Mutations in a nanobody designed against antibiotic biosynthesis monooxygenase

Target, antibiotic biosynthesis monooxygenase: MIARVWRGWTEPADADEYEAFVTETVFPDAKHEIADLESFEVLRRDAGGEVEFVTIARFASWDGVEAFAGEDHETAHVPDRAEELLARYEETVAHYEVRS

Starting nanobody: QVQLQESGGGLVQPGGSLRLSCAASGFTISSYALYWVRQAPEKGLEWVSTIRVVEGETYYKDSVKGRFTVSRDNAKNTLYLQMNSLKPEDAAQYYCAKAKRYIGGGYDDISGLDYRGQGTQVTVSS

Structure prediction before any mutation:
């Protein structure tokens, strides 16, 4: 099990729209399309005038990670709609082996 | 290595049919959205059809809808395009391609595709 973890930040005014986009559109469609995407979580907190989001996607295999992110899976690929809503985001993505 | 080989093109009369094949190696076709794209002489690449990972999710350029059918055989790792009722405007070099990554539900953006084959020529006599 591989966890793909990424952070982005919105202005407070954009936070609810970004959250809905990620939780209702992006990850449900990706889970529908990619069999090895097993689950996702979206975490949110206030971060000093911005709203911080952490996305955690769990894949059964590296093949699933590559189907989602491509061969250069450590570079963030941000959909155009998310780019419009995010104030800033991590340019790279961390991957972890799940131990529990 | 990712490889894609197109075949099955040829010369047909208007109203005729052809079945194009795209044999894939170096990846599992069931894990990616797959595309048919075409290029006529002195024109840019044109999106024709997409099959998403989930079976039954197929999409077509309006001018070919009802005439063309995209499908795949996962056991043979091969993509197909059945072309019926061919018209002179369908004449082109046809390419198959895979998406480099998950495409967010879009199906007609050909800018992020991985082209590896020579294509196959479809000619429609008039």
């Amino acid at each position: 099990m591989i966890a793909r973890v990424w952070r982005g930040w919105t202005e407070p005014a954009d936070a609810d729209e970004y959250e809905a986009f990620v939780t209702e559109t992006v990850f449900p469609d990706a889970k529908h399309e990619i069999a090895d995407l097993e689950s996702f979580e979206v975490l949110r907190r206030d971060a000093g005038g911005e709203v911080e989001f952490v996305t955690i996607a769990r894949f059964a295999s590296w093949d699933g990670v590559e189907a989602f992110a491509g061969e250069d899976h450590e570079t963030a690929h941000v959909p155009d709609r998310a780019e419009e809503l995010l104030a800033r985001y991590e340019e790279t993505v961390a991957h972890y082996e799940v131990r529990s | 290595q990712v490889q894609l080989q197109e075949s099955g093109g040829g010369l047909v009369q208007p109203g005729g049919s052809l079945r194009l094949s795209c044999a894939a190696s170096g990846f599992t076709i069931s894990s990616y959205a797959l595309y048919w794209v075409r290029q006529a002489p002195e024109k840019g690449l044109e999106w024709v059809s997409t099959i998403r990972v989930v079976e039954g999710e197929t999409y077509y350029k309006d001018s070919v809808k009802g005439r063309f059918t995209v499908s795949r055989d996962n056991a043979k790792n091969t993509l197909y395009l059945q072309m019926n009722s061919l018209k002179p405007e369908d004449a082109a070099q046809y390419y198959c391609a895979k998406a480099k990554r998950y495409i967010g539900g879009g199906y007609d953006d050909i800018s992020g595709l991985d082209y590896r084959g020579q294509g196959t020529q479809v000619t429609v006599s008039s």

The site lay mainly on two helical stretches of the target, around D29 to E33 and A67 to A69. In the binder's CDR1, Y32 rested on target A67. In CDR2, R52 formed salt bridges with target D29 and E33, while V53, V54 and E57 met target H32 or E33. In CDR3, Y102 spanned both stretches and R101 reached target A69 and H77.

All structures and binding effects described here were computed, and none was measured. Numbering is sequential along each chain, not by an antibody scheme, and residues belong to the binder unless assigned to the target.

The first candidate, S to N at position 31 in CDR1, was predicted to be harmless but no real gain, so the parent sequence was retained. Serine had only grazed target A67, and asparagine made similarly faint contact with target E33 and A67, consistent with a position at the rim of the interface.

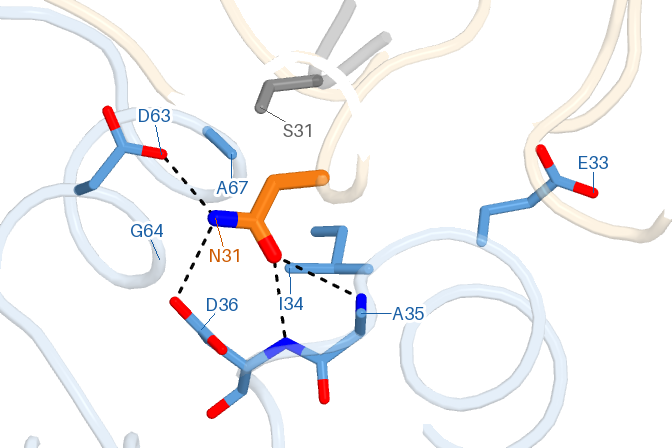
S to N at position 31, with the old side chain gray, the new one orange and target residues, including E33 and A67, blue. The close-ups each come from a single predicted structure, whose polar contacts are dashed; a bond that most other predictions lack is treated as absent in the text.

Changing Y to F at position 32 in CDR1 was predicted to diminish binding. Tyrosine had lain against target A67, whereas the variant could not be placed reliably on the target. Phenylalanine lacks only the hydroxyl, suggesting that this group mattered, although the contacts did not show why.

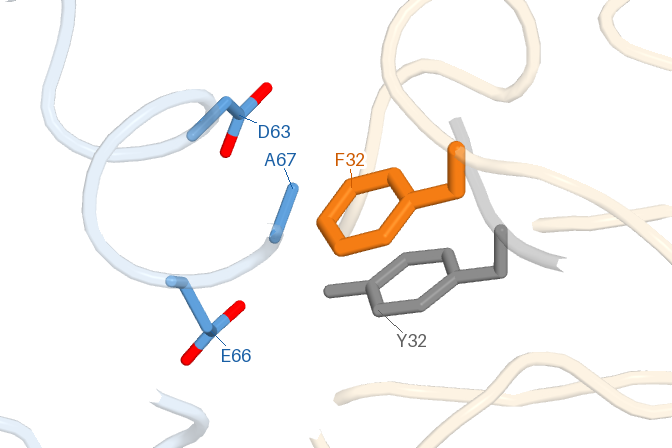
Y to F at position 32, beside target D63, E66 and A67.

A candidate with Y to D at position 102 in CDR3 scored below the parent sequence. Tyrosine had packed against target D29, A30, E33, I34 and F68 and hydrogen-bonded to target D29 and the A30 backbone, while its main chain paired with target A67 and F68. Aspartate gave no dependable binding geometry, probably because it was too short to fill this space and brought negative charge toward an acidic surface.

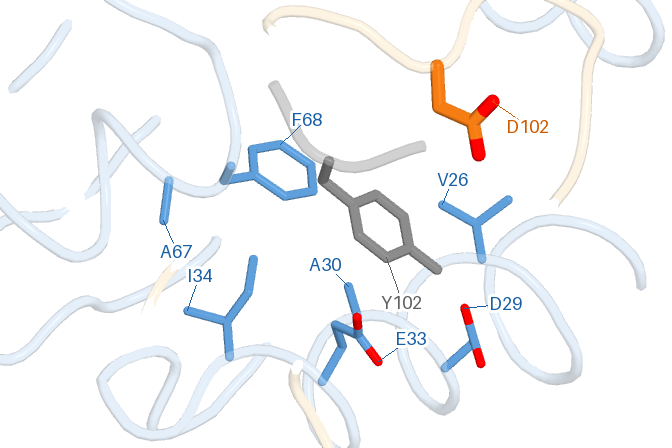
Y to D at position 102, overlaid on the parent pose among target D29, E33, I34 and F68.

Together, R to W at position 52 and V to I at position 54, both in CDR2, were predicted to be harmful. R52 had paired with target D29 and E33, and V54 had leaned on target H32. The new complex was uncertain. Tryptophan cannot form salt bridges, a plausible cause, but the mutations were not separated.

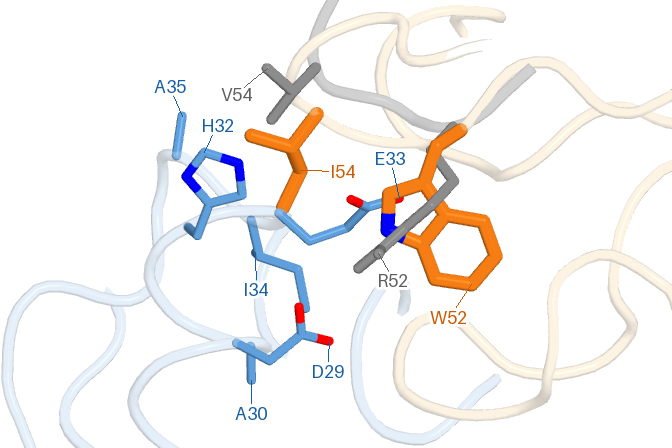
R to W at position 52 and V to I at position 54, overlaid on the parent pose near target D29, H32 and E33.

Combining V to N at position 54 in CDR2 with G to L at position 104 in CDR3 was predicted to boost binding greatly, and this candidate became the parent sequence. Glycine had hardly reached target D29, but leucine lay against target F21, T25, V26 and D29. N54 kept the contact with target H32 and added a backbone hydrogen bond to target E33. Nearby, E57 lost its hydrogen bond to target H32 but also its unfavorable closeness to target E33. Covering a largely nonpolar helical patch and easing charge repulsion may both have helped, and neither mutation could be credited alone.

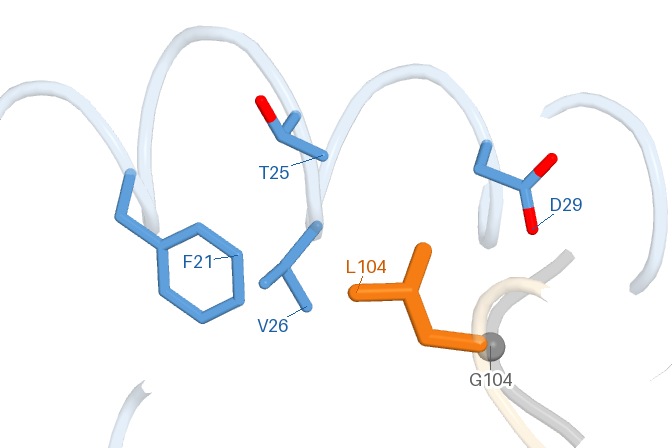
G to L at position 104, with target F21, T25, V26 and D29.

The candidate carrying A to G at position 33 in CDR1 and R to G at position 101 in CDR3 scored far below the new parent sequence. Position 33 lost its faint contact with target E33. Arginine's packing against target A69 and H77 gave way to glancing contacts along target A67 to G70, although E57 regained its bond to target H32. The glycines may have both reduced the contact surface and loosened the loops.

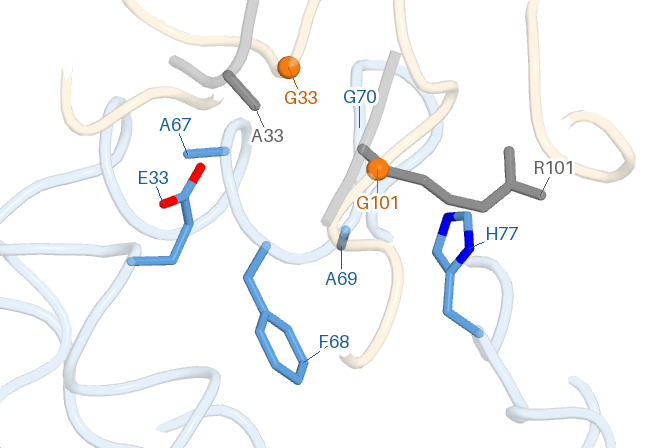
A to G at position 33 and R to G at position 101, with target E33, A69 and H77.

Mutating R to K at position 101 along with Y to V at position 102 was predicted to be very harmful. These neighbors had covered target A69 and H77 and the space between the helical stretches, and no convincing complex emerged without them. Lysine preserved the charge, but valine offered neither ring nor hydroxyl, which may have contributed.

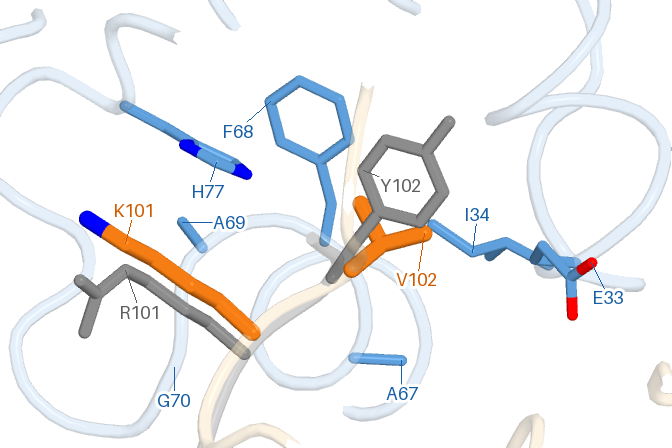
R to K at position 101 and Y to V at position 102, near target I34, F68, A69 and H77.

On its own, R to I at position 101 scored below the parent sequence. Isoleucine still packed against target A69 and H77, and G105 gained a backbone hydrogen bond to target D29. The contacts therefore did not explain the loss, though arginine's length or charged tip may have suited this spot better.

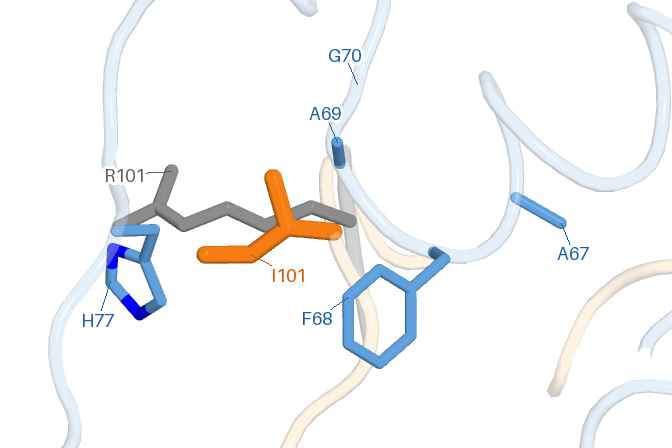
R to I at position 101, beside target A69, G70 and H77.

Pairing R to N at position 52 with Y to K at position 102 was predicted to diminish binding sharply. Both original residues had engaged target D29 and E33, and the variant had no well-defined placement. A positive charge at position 102 apparently could not make up for removing both the arginine and the aromatic ring.

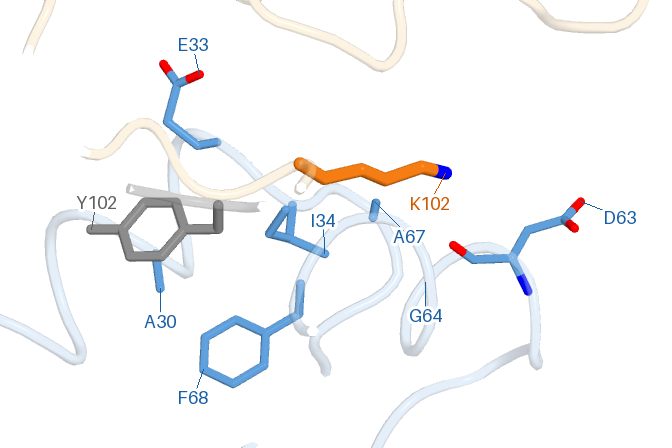
Y to K at position 102, overlaid on the parent pose near target A30, E33, I34 and F68.

With V to N at position 53 in CDR2 and R to K at position 101, the candidate scored below the parent sequence. N53 kept valine's contacts with target E33 and added a hydrogen bond to its backbone, while K101 still met target A69 and H77. Hydrogen bonds also appeared from A33 to target E33 and from N54 and E57 to target H32, although N54 lost its bond to target E33. These mostly added contacts left the decline unexplained.

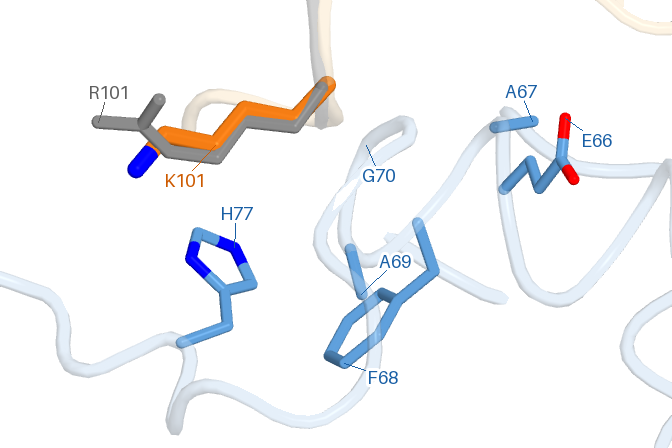
R to K at position 101, with target A69, G70 and H77.

The combination of S to K at position 31 and R to V at position 101 was predicted to be harmful. Lysine, like serine, merely brushed target E33. Valine retained the packing against target A69 and H77, and the G105 backbone bonded to target D29. The resemblance to the isoleucine candidate suggested, without proving, that losing arginine was the cost.

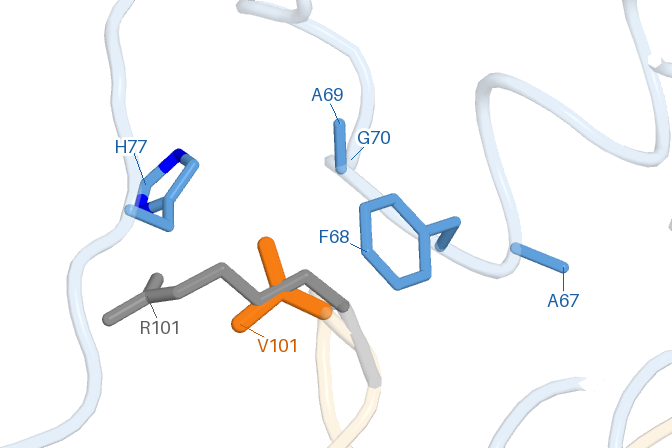
R to V at position 101, near target F68, A69 and H77.

Another candidate joined S to R at position 31 with R to G at position 101 and scored below the parent sequence. R31 reached beyond serine's range to form a salt bridge with target D36, but G101 only skimmed target E66 to G70 and no longer met target H77. Any benefit from the new bridge seemed too small to offset the lost packing.

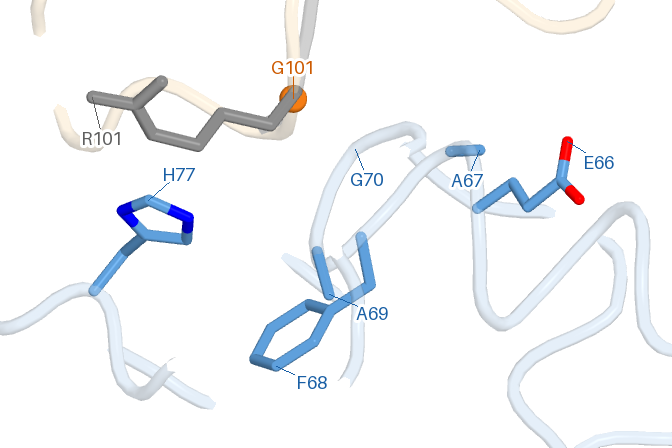
R to G at position 101, alongside target E66 to G70 and H77.

Introducing R to N at position 52 and R to L at position 101 was predicted to be severely harmful. The arginines had supplied salt bridges to target D29 and E33 and packing against target A69 and H77, and the variant's position on the target was unresolved. Leucine might preserve some packing, but short, neutral asparagine could not replace the charge pairing.

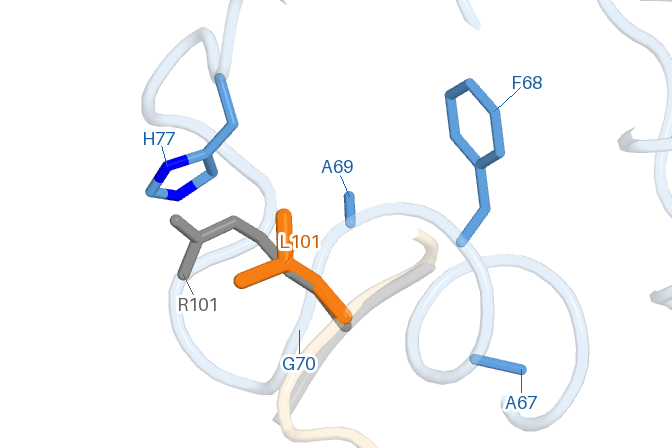
R to L at position 101, with target A67 to G70 and H77.

The single mutation V to W at position 53 scored far below the parent sequence. Valine had sat against target E33 and bonded to it through the backbone, whereas tryptophan yielded no trustworthy arrangement. Its large ring system probably did not fit where CDR2 approached the helix.

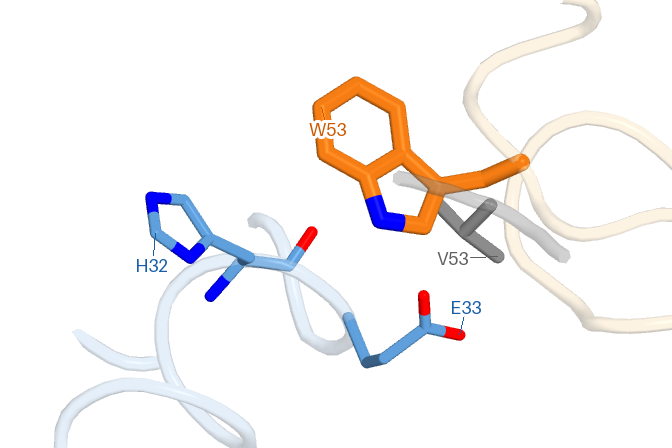
V to W at position 53, overlaid on the parent pose beside target H32 and E33.

Changing R to W at position 52 together with Y to Q at position 102 was predicted to diminish binding greatly. Arginine and tyrosine had converged on target D29 and E33, and the variant could not be positioned with any certainty. The loss of charge pairing, of tyrosine's fit between the helices, or of both was probably responsible.

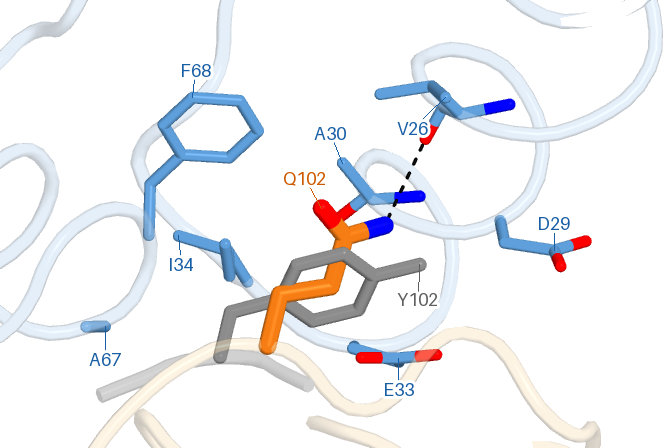
Y to Q at position 102, among target D29, A30, E33, I34 and F68.

The mutation V to G at position 53 was predicted to be very helpful, and the candidate became the parent sequence. Glycine gave up valine's packing and hydrogen bond, only brushing target H32 and E33, but its neighbors adjusted. R52 gained a hydrogen bond to the backbone of target D29. N54 exchanged its earlier contacts for bonds to the backbones of target H32 and E33, while L104 no longer packed against target V26. Removing the branched side chain may have let CDR2 settle more favorably against the helix, consistent with the poor result for tryptophan.

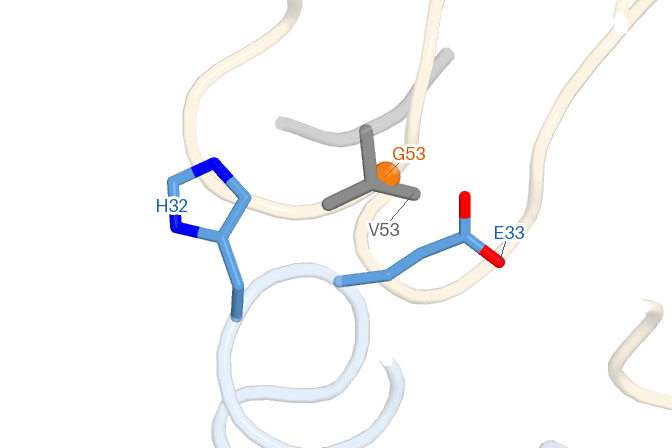
V to G at position 53, beside target H32 and E33.

A candidate with A to D at position 33 in CDR1 scored far below this parent sequence. Alanine had lightly touched target E33, and aspartate put a second negative charge beside that glutamate. R52 lost its bond to the backbone of target D29 and E57 its contacts with target H32, although L104 regained target V26. Repulsion between the acids likely disturbed the surrounding network.

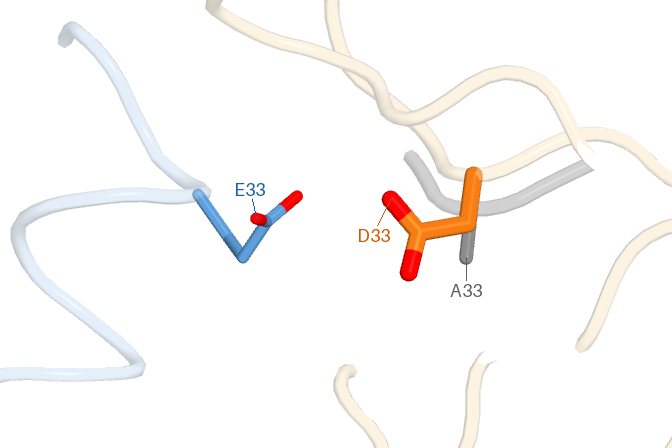
A to D at position 33, next to target E33.

Substituting R to K at position 52 was predicted to be very harmful. Arginine had bridged target D29 and E33 and bonded to the D29 backbone, whereas lysine kept only the packing and salt bridge with target E33. L104 again reached target V26 without rescuing the result. Positive charge alone seemed insufficient, probably because arginine's broad guanidinium group could engage both acids at once.

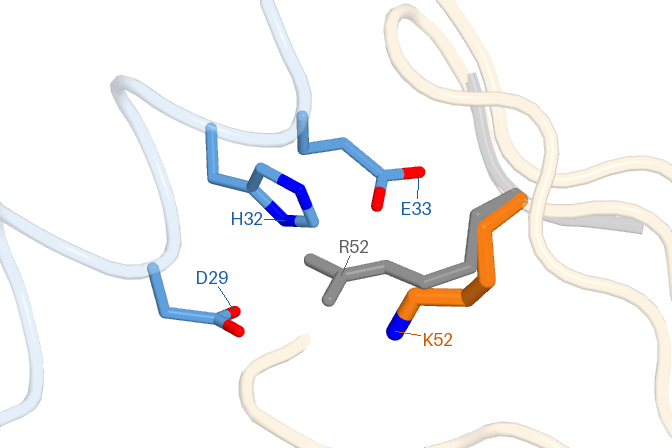
R to K at position 52, with target D29, H32 and E33.

The best design overall carried V to G at position 53, V to N at position 54 and G to L at position 104. It scored far above the starting nanobody, and its interface was predicted with confidence.

Final nanobody: QVQLQESGGGLVQPGGSLRLSCAASGFTISSYALYWVRQAPEKGLEWVSTIRGNEGETYYKDSVKGRFTVSRDNAKNTLYLQMNSLKPEDAAQYYCAKAKRYILGGYDDISGLDYRGQGTQVTVSS

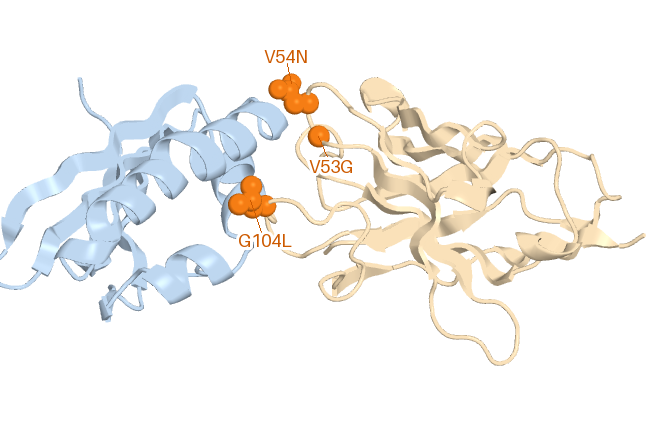
The final complex, with the target pale blue, the binder pale orange and the side chains that differ from the start as orange spheres.

The predictions favored a binder anchored by arginine at position 52, bridging target D29 and E33, and tyrosine at position 102, filling the space among target A30, I34 and F68 while bonding to target D29. They also preferred tyrosine at position 32 against target A67 and arginine at position 101 against target A69 and H77. Glycine suited position 53, beside the helix. Polar asparagine at position 54, bonding to the target backbone, and nonpolar leucine at position 104, covering target F21 and T25, were favored as a pair, while position 31 appeared more tolerant. The predictions argued against bulk at position 53, acidic side chains at positions 33 and 102, and even conservative replacement of Y32 or R52.